# Tuning a minibinder against a bacterial secondary thiamine-phosphate synthase enzyme

The starting design is a helical minibinder of 68 residues that rests against a helix and neighbouring strands of its target, a bacterial secondary thiamine-phosphate synthase enzyme. All structures and changes in binding here come from computation, not from measurement.

Target: MVTFHSTRLERTTTANISCDDISADLQAFVDATGIRNGLLVAAGQHTTTALVVNEAEERLLGDIERHFLALTPPDRPYAHNDLHLRPGIPADEPRNAHAHLIALKLGNHLTLPVVDGRLGLGRYQAVLLVELDGPRQRQVLLQLCGDGSGVGG

Starting binder: SDLDFDDEGMSEDELVEELGRRFFKAMKKKGLSARQLKRLFRARGYKSEALFRRALAQAFRLMIEENQ

Modelled complex:
Amino acid sequence: MVTFHSTRLERTTTANISCDDISADLQAFVDATGIRNGLLVAAGQHTTTALVVNEAEERLLGDIERHFLALTPPDRPYAHNDLHLRPGIPADEPRNAHAHLIALKLGNHLTLPVVDGRLGLGRYQAVLLVELDGPRQRQVLLQLCGDGSGVGG
Amino acid sequence: SDLDFDDEGMSEDELVEELGRRFFKAMKKKGLSARQLKRLFRARGYKSEALFRRALAQAFRLMIEENQ
Repeated sequence: MVTFHSTRLERTTTANISCDDISADLQAFVDATGIRNGLLVAAGQHTTTALVVNEAEERLLGDIERHFLALTPPDRPYAHNDLHLRPGIPADEPRNAHAHLIALKLGNHLTLPVVDGRLGLGRYQAVLLVELDGPRQRQVLLQLCGDGSGVGG
Repeated sequence: SDLDFDDEGMSEDELVEELGRRFFKAMKKKGLSARQLKRLFRARGYKSEALFRRALAQAFRLMIEENQ
């Protein structure tokens, strides 16, 4: 029988831009449900975060940040940053149009297979939660559907 | 410390349960990642990857149950 399980992954980010490897959190969610074979959806709940699969290597993560900031510089004029023209925003609303555009390019949700109780990632693949406008409290909605309940959950 | 408790005499299953509760609280209250929890786990002197994975899975079971 196919069952559905969901939870919200909570994160406190501490830098303006960061990549957090959440692969272990996703695998722990799979382990908790006892699902052996199915599909896991991870959906970012914000417009200035992204979810991607790439290598979780420190120098590469720095290269990724520099690459997207070069393509979409924070100090360029963007209409979204005309804060005085936007009604009803908080007084401390950031000038973050670049973060929205980078998030748009990267994407904000993933679907991954679960096979034999394991998240279907290749040897060098990690699921990265990309923060583009931190520090902030962030949520990722996780939903897993599948079968093979072999452990409690 | 989030993992400051007396583990003397605990079975592995008891330890999984206690670490799982502690991980769950840290995740809910502080938003700690699995990586940060692993650093705390290792700083407390634990080295078993299997123990860590079991405790983290237990924390996620508590998160799922909380939303029921």

The binder's third helix supplies most of the contacts. Its Phe60 lies between the target's strand residues Thr7 and Leu9 and helix residues Asp25, Ala28 and Phe29. Around it, binder Leu56 meets target Ala28, Ala57 meets Asp31, Arg61 meets Ala32, and Ile64 meets Phe29.

A second patch surrounds the loop between the binder's first two helices. The backbones of binder Lys30 and Ala34 hydrogen-bond to target Thr12 and Asp25, respectively, and binder Ser33 leans on target Arg11. Each mutant is built on, and compared with, the best design so far, called the incumbent.

## Ala57Gly and Phe60His

This pair is predicted to be strongly deleterious. In the incumbent, Ala57 touches target Asp31 and Phe60 spans the target's strand and helix, but the mutant has no reliable bound arrangement to inspect. Glycine tends to destabilize helices, and histidine puts a smaller, polar ring into mostly nonpolar surroundings. Either could be responsible.

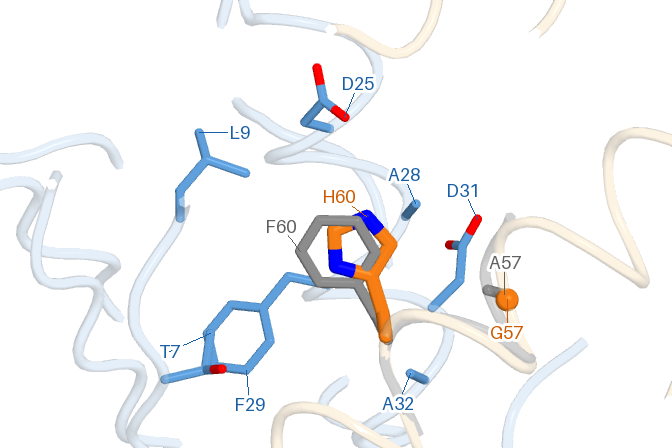
Binder mutations Phe60His and Ala57Gly near target Leu9, Ala28, Phe29 and Asp31, with old side chains in gray, new ones in orange and target residues in blue. Each close-up shows one of several predicted models, with close polar atoms joined by dashes; the text follows the consensus of the predictions, so the two can differ.

## Arg61Gln

The prediction for Arg61Gln is deleterious. Arginine lies against Ala32 on the target helix, whereas the shorter glutamine only grazes it. Binder Arg53 gains a salt bridge to target Asp31, but that does not compensate. Arginine's long side chain is probably useful here as a packing surface, though its charge may also count.

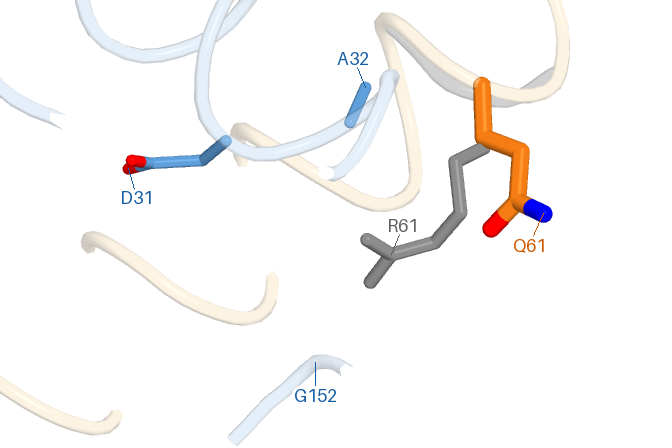
Arg61Gln on the binder, beside target Asp31 and Ala32.

## Phe60Leu and Arg61Leu

Together, these mutations are predicted to be severely deleterious. The model no longer places the binder with confidence. Leucine keeps position 60 hydrophobic but lacks the broad ring that covers target Leu9 and Phe29, and at 61 it gives up arginine's reach and charge. The two effects cannot be separated.

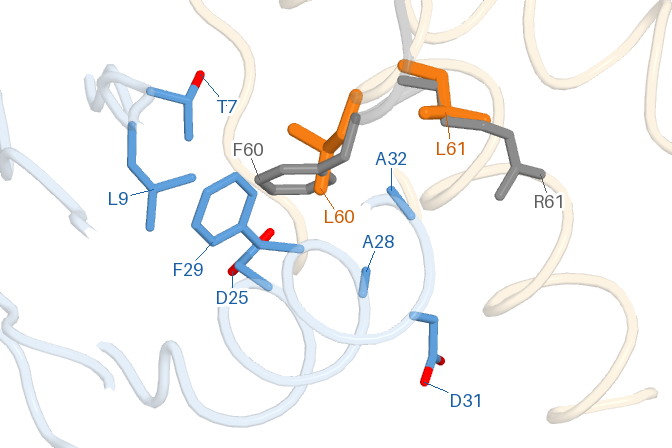
Phe60Leu and Arg61Leu on the binder, with target Leu9, Ala28, Phe29 and Ala32.

## Gly31Glu and Ile64Asn

A strongly deleterious effect is predicted for this mutant, which also lacks a dependable pose. Binder Gly31 sits in the loop, just brushing target Glu10, Arg11 and Thr12, so glutamate could restrict the turn or repel Glu10. Asparagine at 64 removes a hydrophobic partner for target Phe29. Both explanations are plausible, and this mutant does not distinguish them.

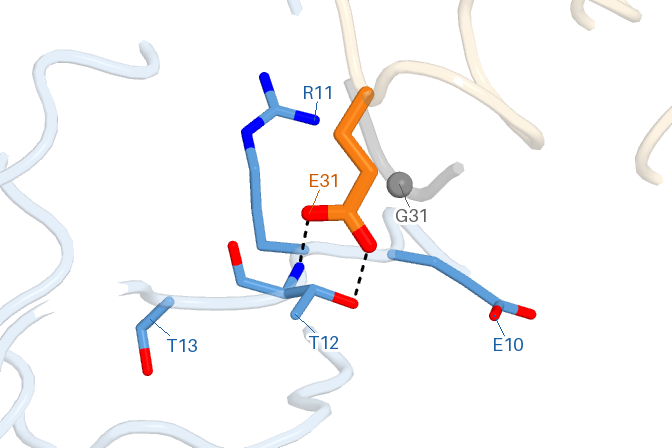
Gly31Glu on the binder, next to target Glu10, Arg11 and Thr12.

## Ser33Thr

Ser33Thr is predicted to be neutral. Both side chains rest against target Arg11 from the binder's loop. The extra methyl group seems to fit without adding anything useful, so serine stays.

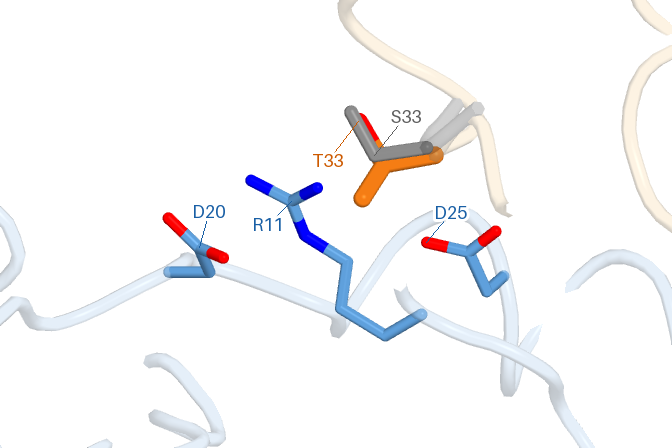
Ser33Thr on the binder, with target Arg11, Asp20 and Asp25.

## Phe60Ile and Asn67Ala

The predicted effect is again highly deleterious, and no credible complex emerges. Branched isoleucine is a poor shape match for the flat ring of Phe60, while alanine trims Asn67, near the end of the third helix, which only skims target Thr7. Position 60 has far more contact to lose and is the likelier cause, although it is not tested alone here.

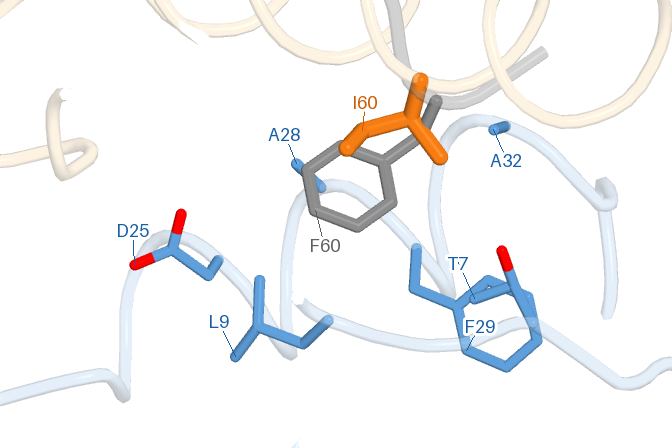
Phe60Ile on the binder, among target Thr7, Leu9, Ala28 and Phe29.

## Leu32Asp

This mutation comes out neutral in the prediction. Leucine and aspartate at this binder loop position both make only glancing contact with target Arg11. An acid near an arginine might suggest a salt bridge, but none appears. The starting design remains the incumbent.

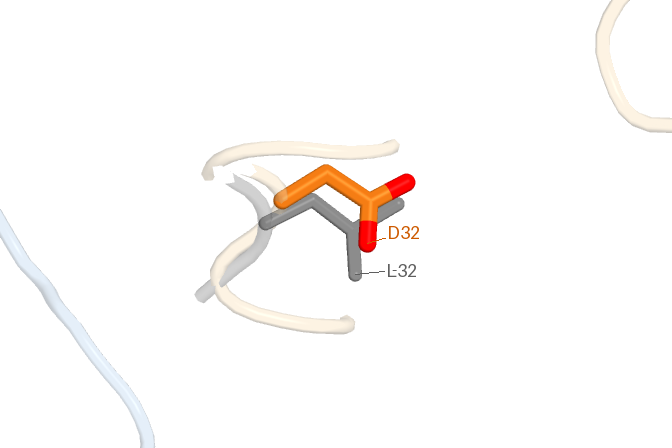
Leu32Asp on the binder, with no target residue close enough to be drawn.

## Lys28Arg and Leu32Ala

The combination is predicted to be beneficial and becomes the incumbent. Lys28, in the binder's first helix, has no persistent target contact. Arginine there hydrogen-bonds to target Thr7 and the backbone of Arg8, and both packs against and forms a salt bridge with Glu10. Its guanidinium group offers several hydrogen-bond donors, which suits this polar strand.

Binder Ala32 remains as marginal to target Arg11 as leucine was. Elsewhere, binder Met63 gains packing and a backbone hydrogen bond with target Thr7, and binder Arg53 is no longer close to the like charge of target Arg118. The contacts point toward Arg28 as the main contributor, but the two mutations are not isolated, and both are carried forward.

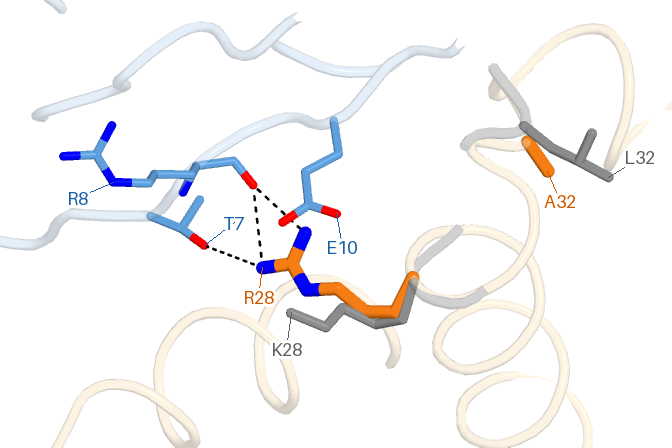
Lys28Arg and Leu32Ala on the binder, with target Thr7, Arg8 and Glu10.

## Phe60Trp and Arg61Ile

Against the new incumbent, this mutant is predicted to be strongly deleterious. No trustworthy pose remains. Tryptophan is aromatic but may be too bulky for the space Phe60 fills between target Leu9, Asp25, Ala28 and Phe29. Isoleucine also removes the arginine lying on target Ala32, so ring size cannot take all the blame.

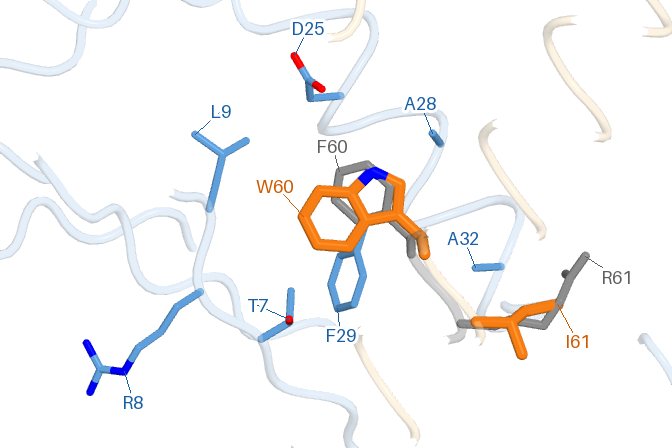
Phe60Trp and Arg61Ile on the binder, near target Leu9, Asp25, Phe29 and Ala32.

## Phe60Leu and Arg61Thr

These two mutations are predicted to be very deleterious. As in the earlier mutant with Leu60, the binder's placement becomes uncertain. Swapping leucine for small, polar threonine at 61 offers no rescue. Both mutants give up the ring against target Phe29 and the long side chain against target Ala32, and either loss could matter.

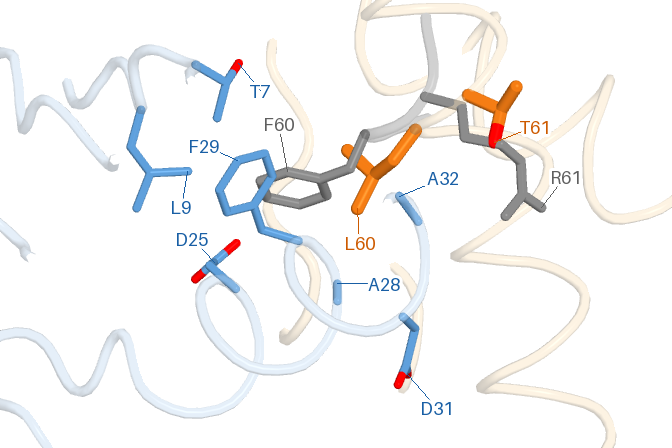
Phe60Leu and Arg61Thr on the binder, facing target Leu9, Ala28, Phe29 and Ala32.

## Phe60Met

Even alone, Phe60Met is predicted to be strongly deleterious. This time there is a complex to examine. Methionine still touches Asp25, Ala28 and Phe29 on the target helix and adds Ala32, but it loses Leu9 on the strand. Binder Arg28 also drops its hydrogen bonds to target Thr7 and Arg8, and Met63 stops packing on Thr7. A new hydrogen bond from binder Asn67 to Thr7 does not offset this.

My reading is that phenylalanine has the right size and shape to engage helix and strand together. That fits the paired mutants containing histidine, leucine, isoleucine or tryptophan as well.

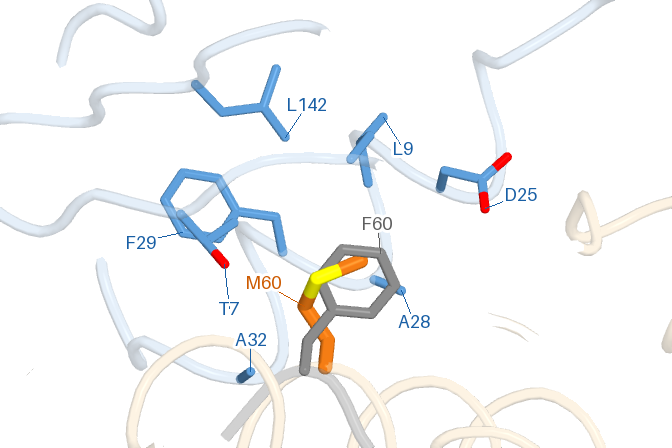
Phe60Met on the binder, with target Leu9, Asp25, Ala28, Phe29 and Ala32.

## Arg61Gln in the Arg28 and Ala32 background

Here too, Arg61Gln is predicted to be deleterious. Glutamine again keeps only a faint contact with target Ala32, and binder Arg28 loses its hydrogen bond to target Thr7. Seeing the same outcome in two backgrounds strengthens the case for arginine at 61.

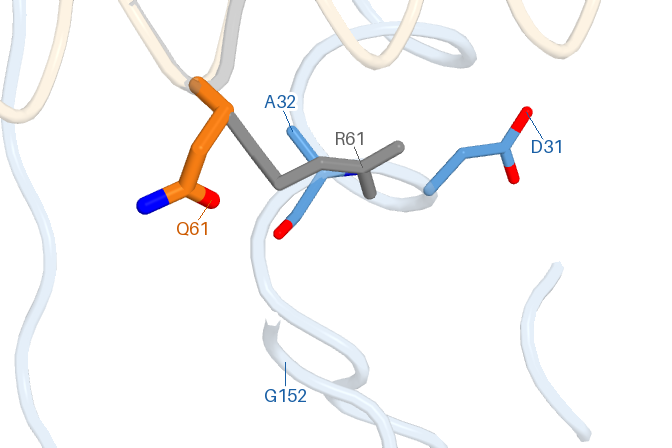
Arg61Gln on the binder, shown with target Asp31 and Ala32.

## Ile64Thr

The calculation predicts a strongly deleterious effect for Ile64Thr. Isoleucine packs against target Phe29, and with threonine the model cannot settle on a convincing complex. Threonine keeps the branching but is smaller and carries a hydroxyl, so nonpolar bulk seems to be what matters. This also suggests that Ile64Asn could have been enough to explain the earlier result with Gly31Glu.

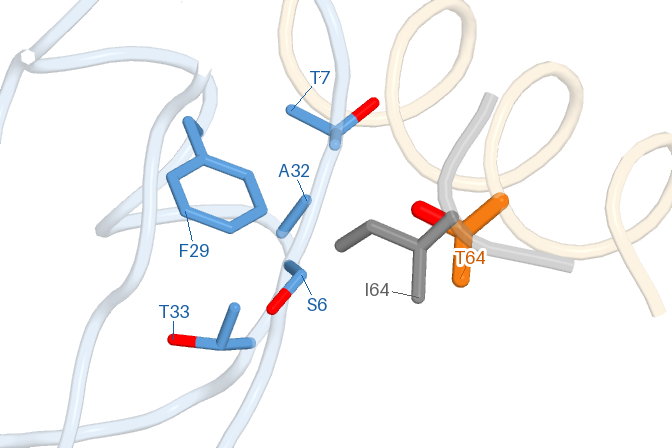
Ile64Thr on the binder, near target Thr7, Phe29 and Thr33.

## Asn67Asp

Asn67Asp is predicted to be beneficial, making it part of the incumbent. Asparagine only brushes target Ser6 and Thr7, while aspartate packs against Thr7 and hydrogen-bonds to both Thr7 and the backbone of Arg8. The two side chains are nearly the same size, so the gain probably comes from the carboxylate being a better acceptor for the strand's donors. Binder Arg28 loses its packing on target Glu10, apparently an affordable cost.

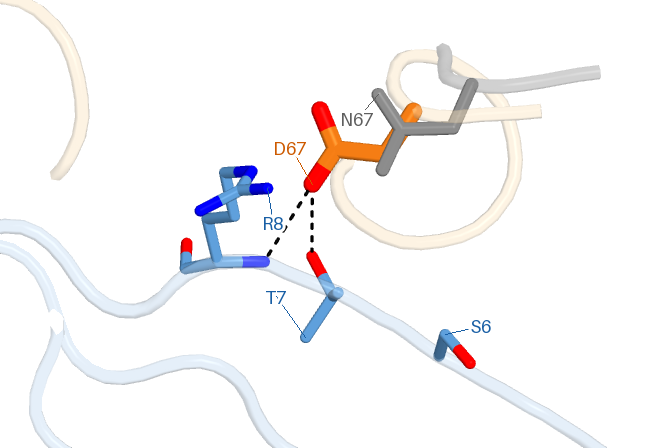
Asn67Asp on the binder, alongside target Ser6, Thr7 and Arg8.

## Leu56His

A beneficial effect is predicted for Leu56His, and the mutation is kept. Leucine touches only Ala28 on the target helix. Histidine retains that contact, extends to Ala24 and Asp25, and hydrogen-bonds to Asp25. A ring that can both pack and donate a hydrogen bond plausibly suits this mix of small nonpolar residues and an acid.

Other contacts shift too. Binder Gly31 gains a backbone-to-backbone hydrogen bond with target Thr12, and Ser33 resumes packing on target Arg11. Binder Ala34 loses its contacts with target Ala24 and Asp25, and Arg28 loses its salt bridge to target Glu10.

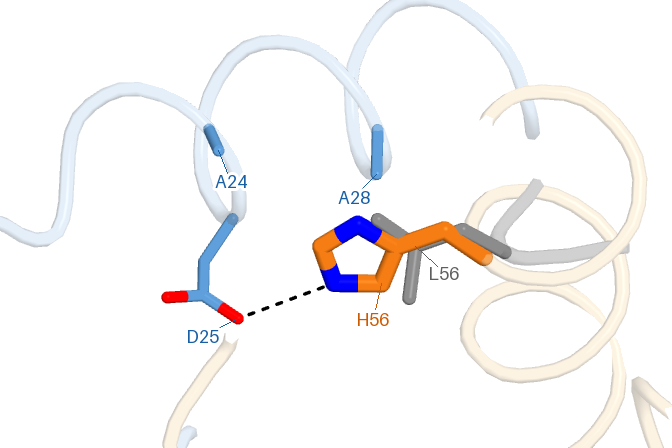
Leu56His on the binder, against target Ala24, Asp25 and Ala28.

## Glu8Ser

The predicted effect of Glu8Ser is neutral. This position lies in the binder's N-terminal loop, where neither residue makes lasting contact with the target. Removing the charge makes no evident difference, and the incumbent keeps glutamate.

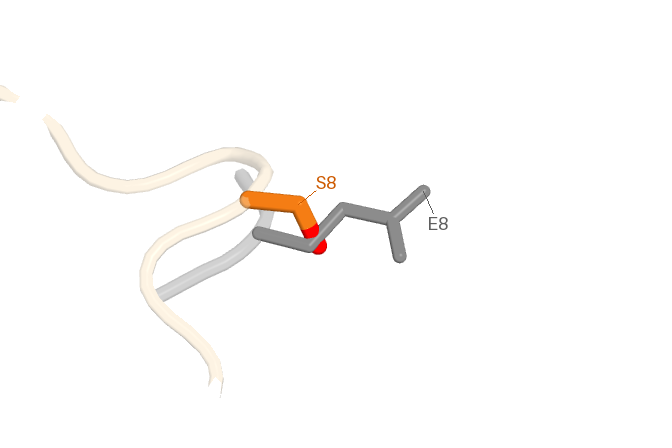
Glu8Ser on the binder, with no target residue within drawing range.

## Phe24Ala

Phe24Ala is likewise predicted to be neutral and is not adopted. Neither side chain at this position in the binder's first helix steadily touches the target, although binder Met63 loses its packing on target Thr7. The result says little about whether the binder would fold as stably without the ring.

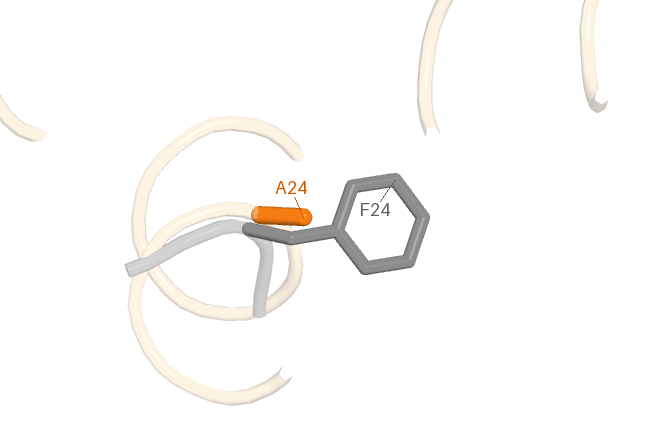
Phe24Ala on the binder, with no target residue near enough to show.

## What this target wants from a binder

The best design carries Lys28Arg, Leu32Ala, Leu56His and Asn67Asp. It is predicted to bind far better than the starting design, and its interface is modelled with confidence.

Final binder: SDLDFDDEGMSEDELVEELGRRFFKAMRKKGASARQLKRLFRARGYKSEALFRRAHAQAFRLMIEEDQ

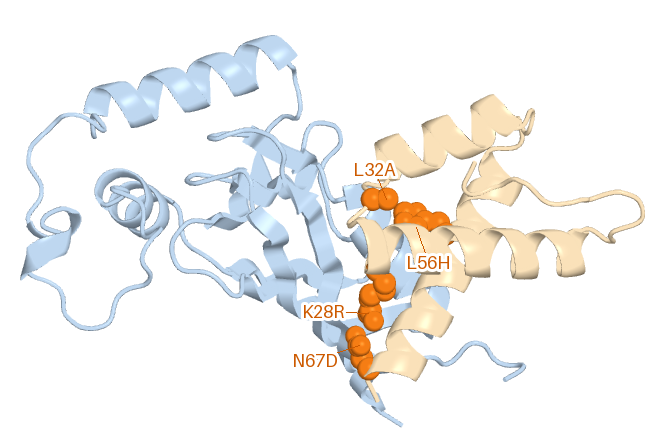
The final complex, with the target in pale blue, the binder in pale orange and the side chains that differ from the start as orange spheres.

The predictions favor a hydrophobic centre on the binder's third helix: phenylalanine at 60, spanning target Leu9 and Phe29, and isoleucine at 64, against Phe29 and Thr7. Beside these, they favor arginine at 61, which in the final model packs on target Ala32 and hydrogen-bonds to its backbone.

Around that centre, they favor polar side chains that reach specific partners. Binder His56 engages target Asp25, while binder Arg28 and Asp67 both hydrogen-bond to target Thr7 and the backbone of Arg8, with Met63 also contacting Thr7. Binder residues 30 to 32 hold target Arg11 and Thr12 through backbone hydrogen bonds, and the side chains tried at 32 and 33 appear to matter little, as do those at 8 and 24.

The predictions argue against replacing Phe60, even with another hydrophobic residue, against a smaller polar residue at 64, and against shortening Arg61. Every predicted gain leaves those three in place and adds hydrogen bonds around them.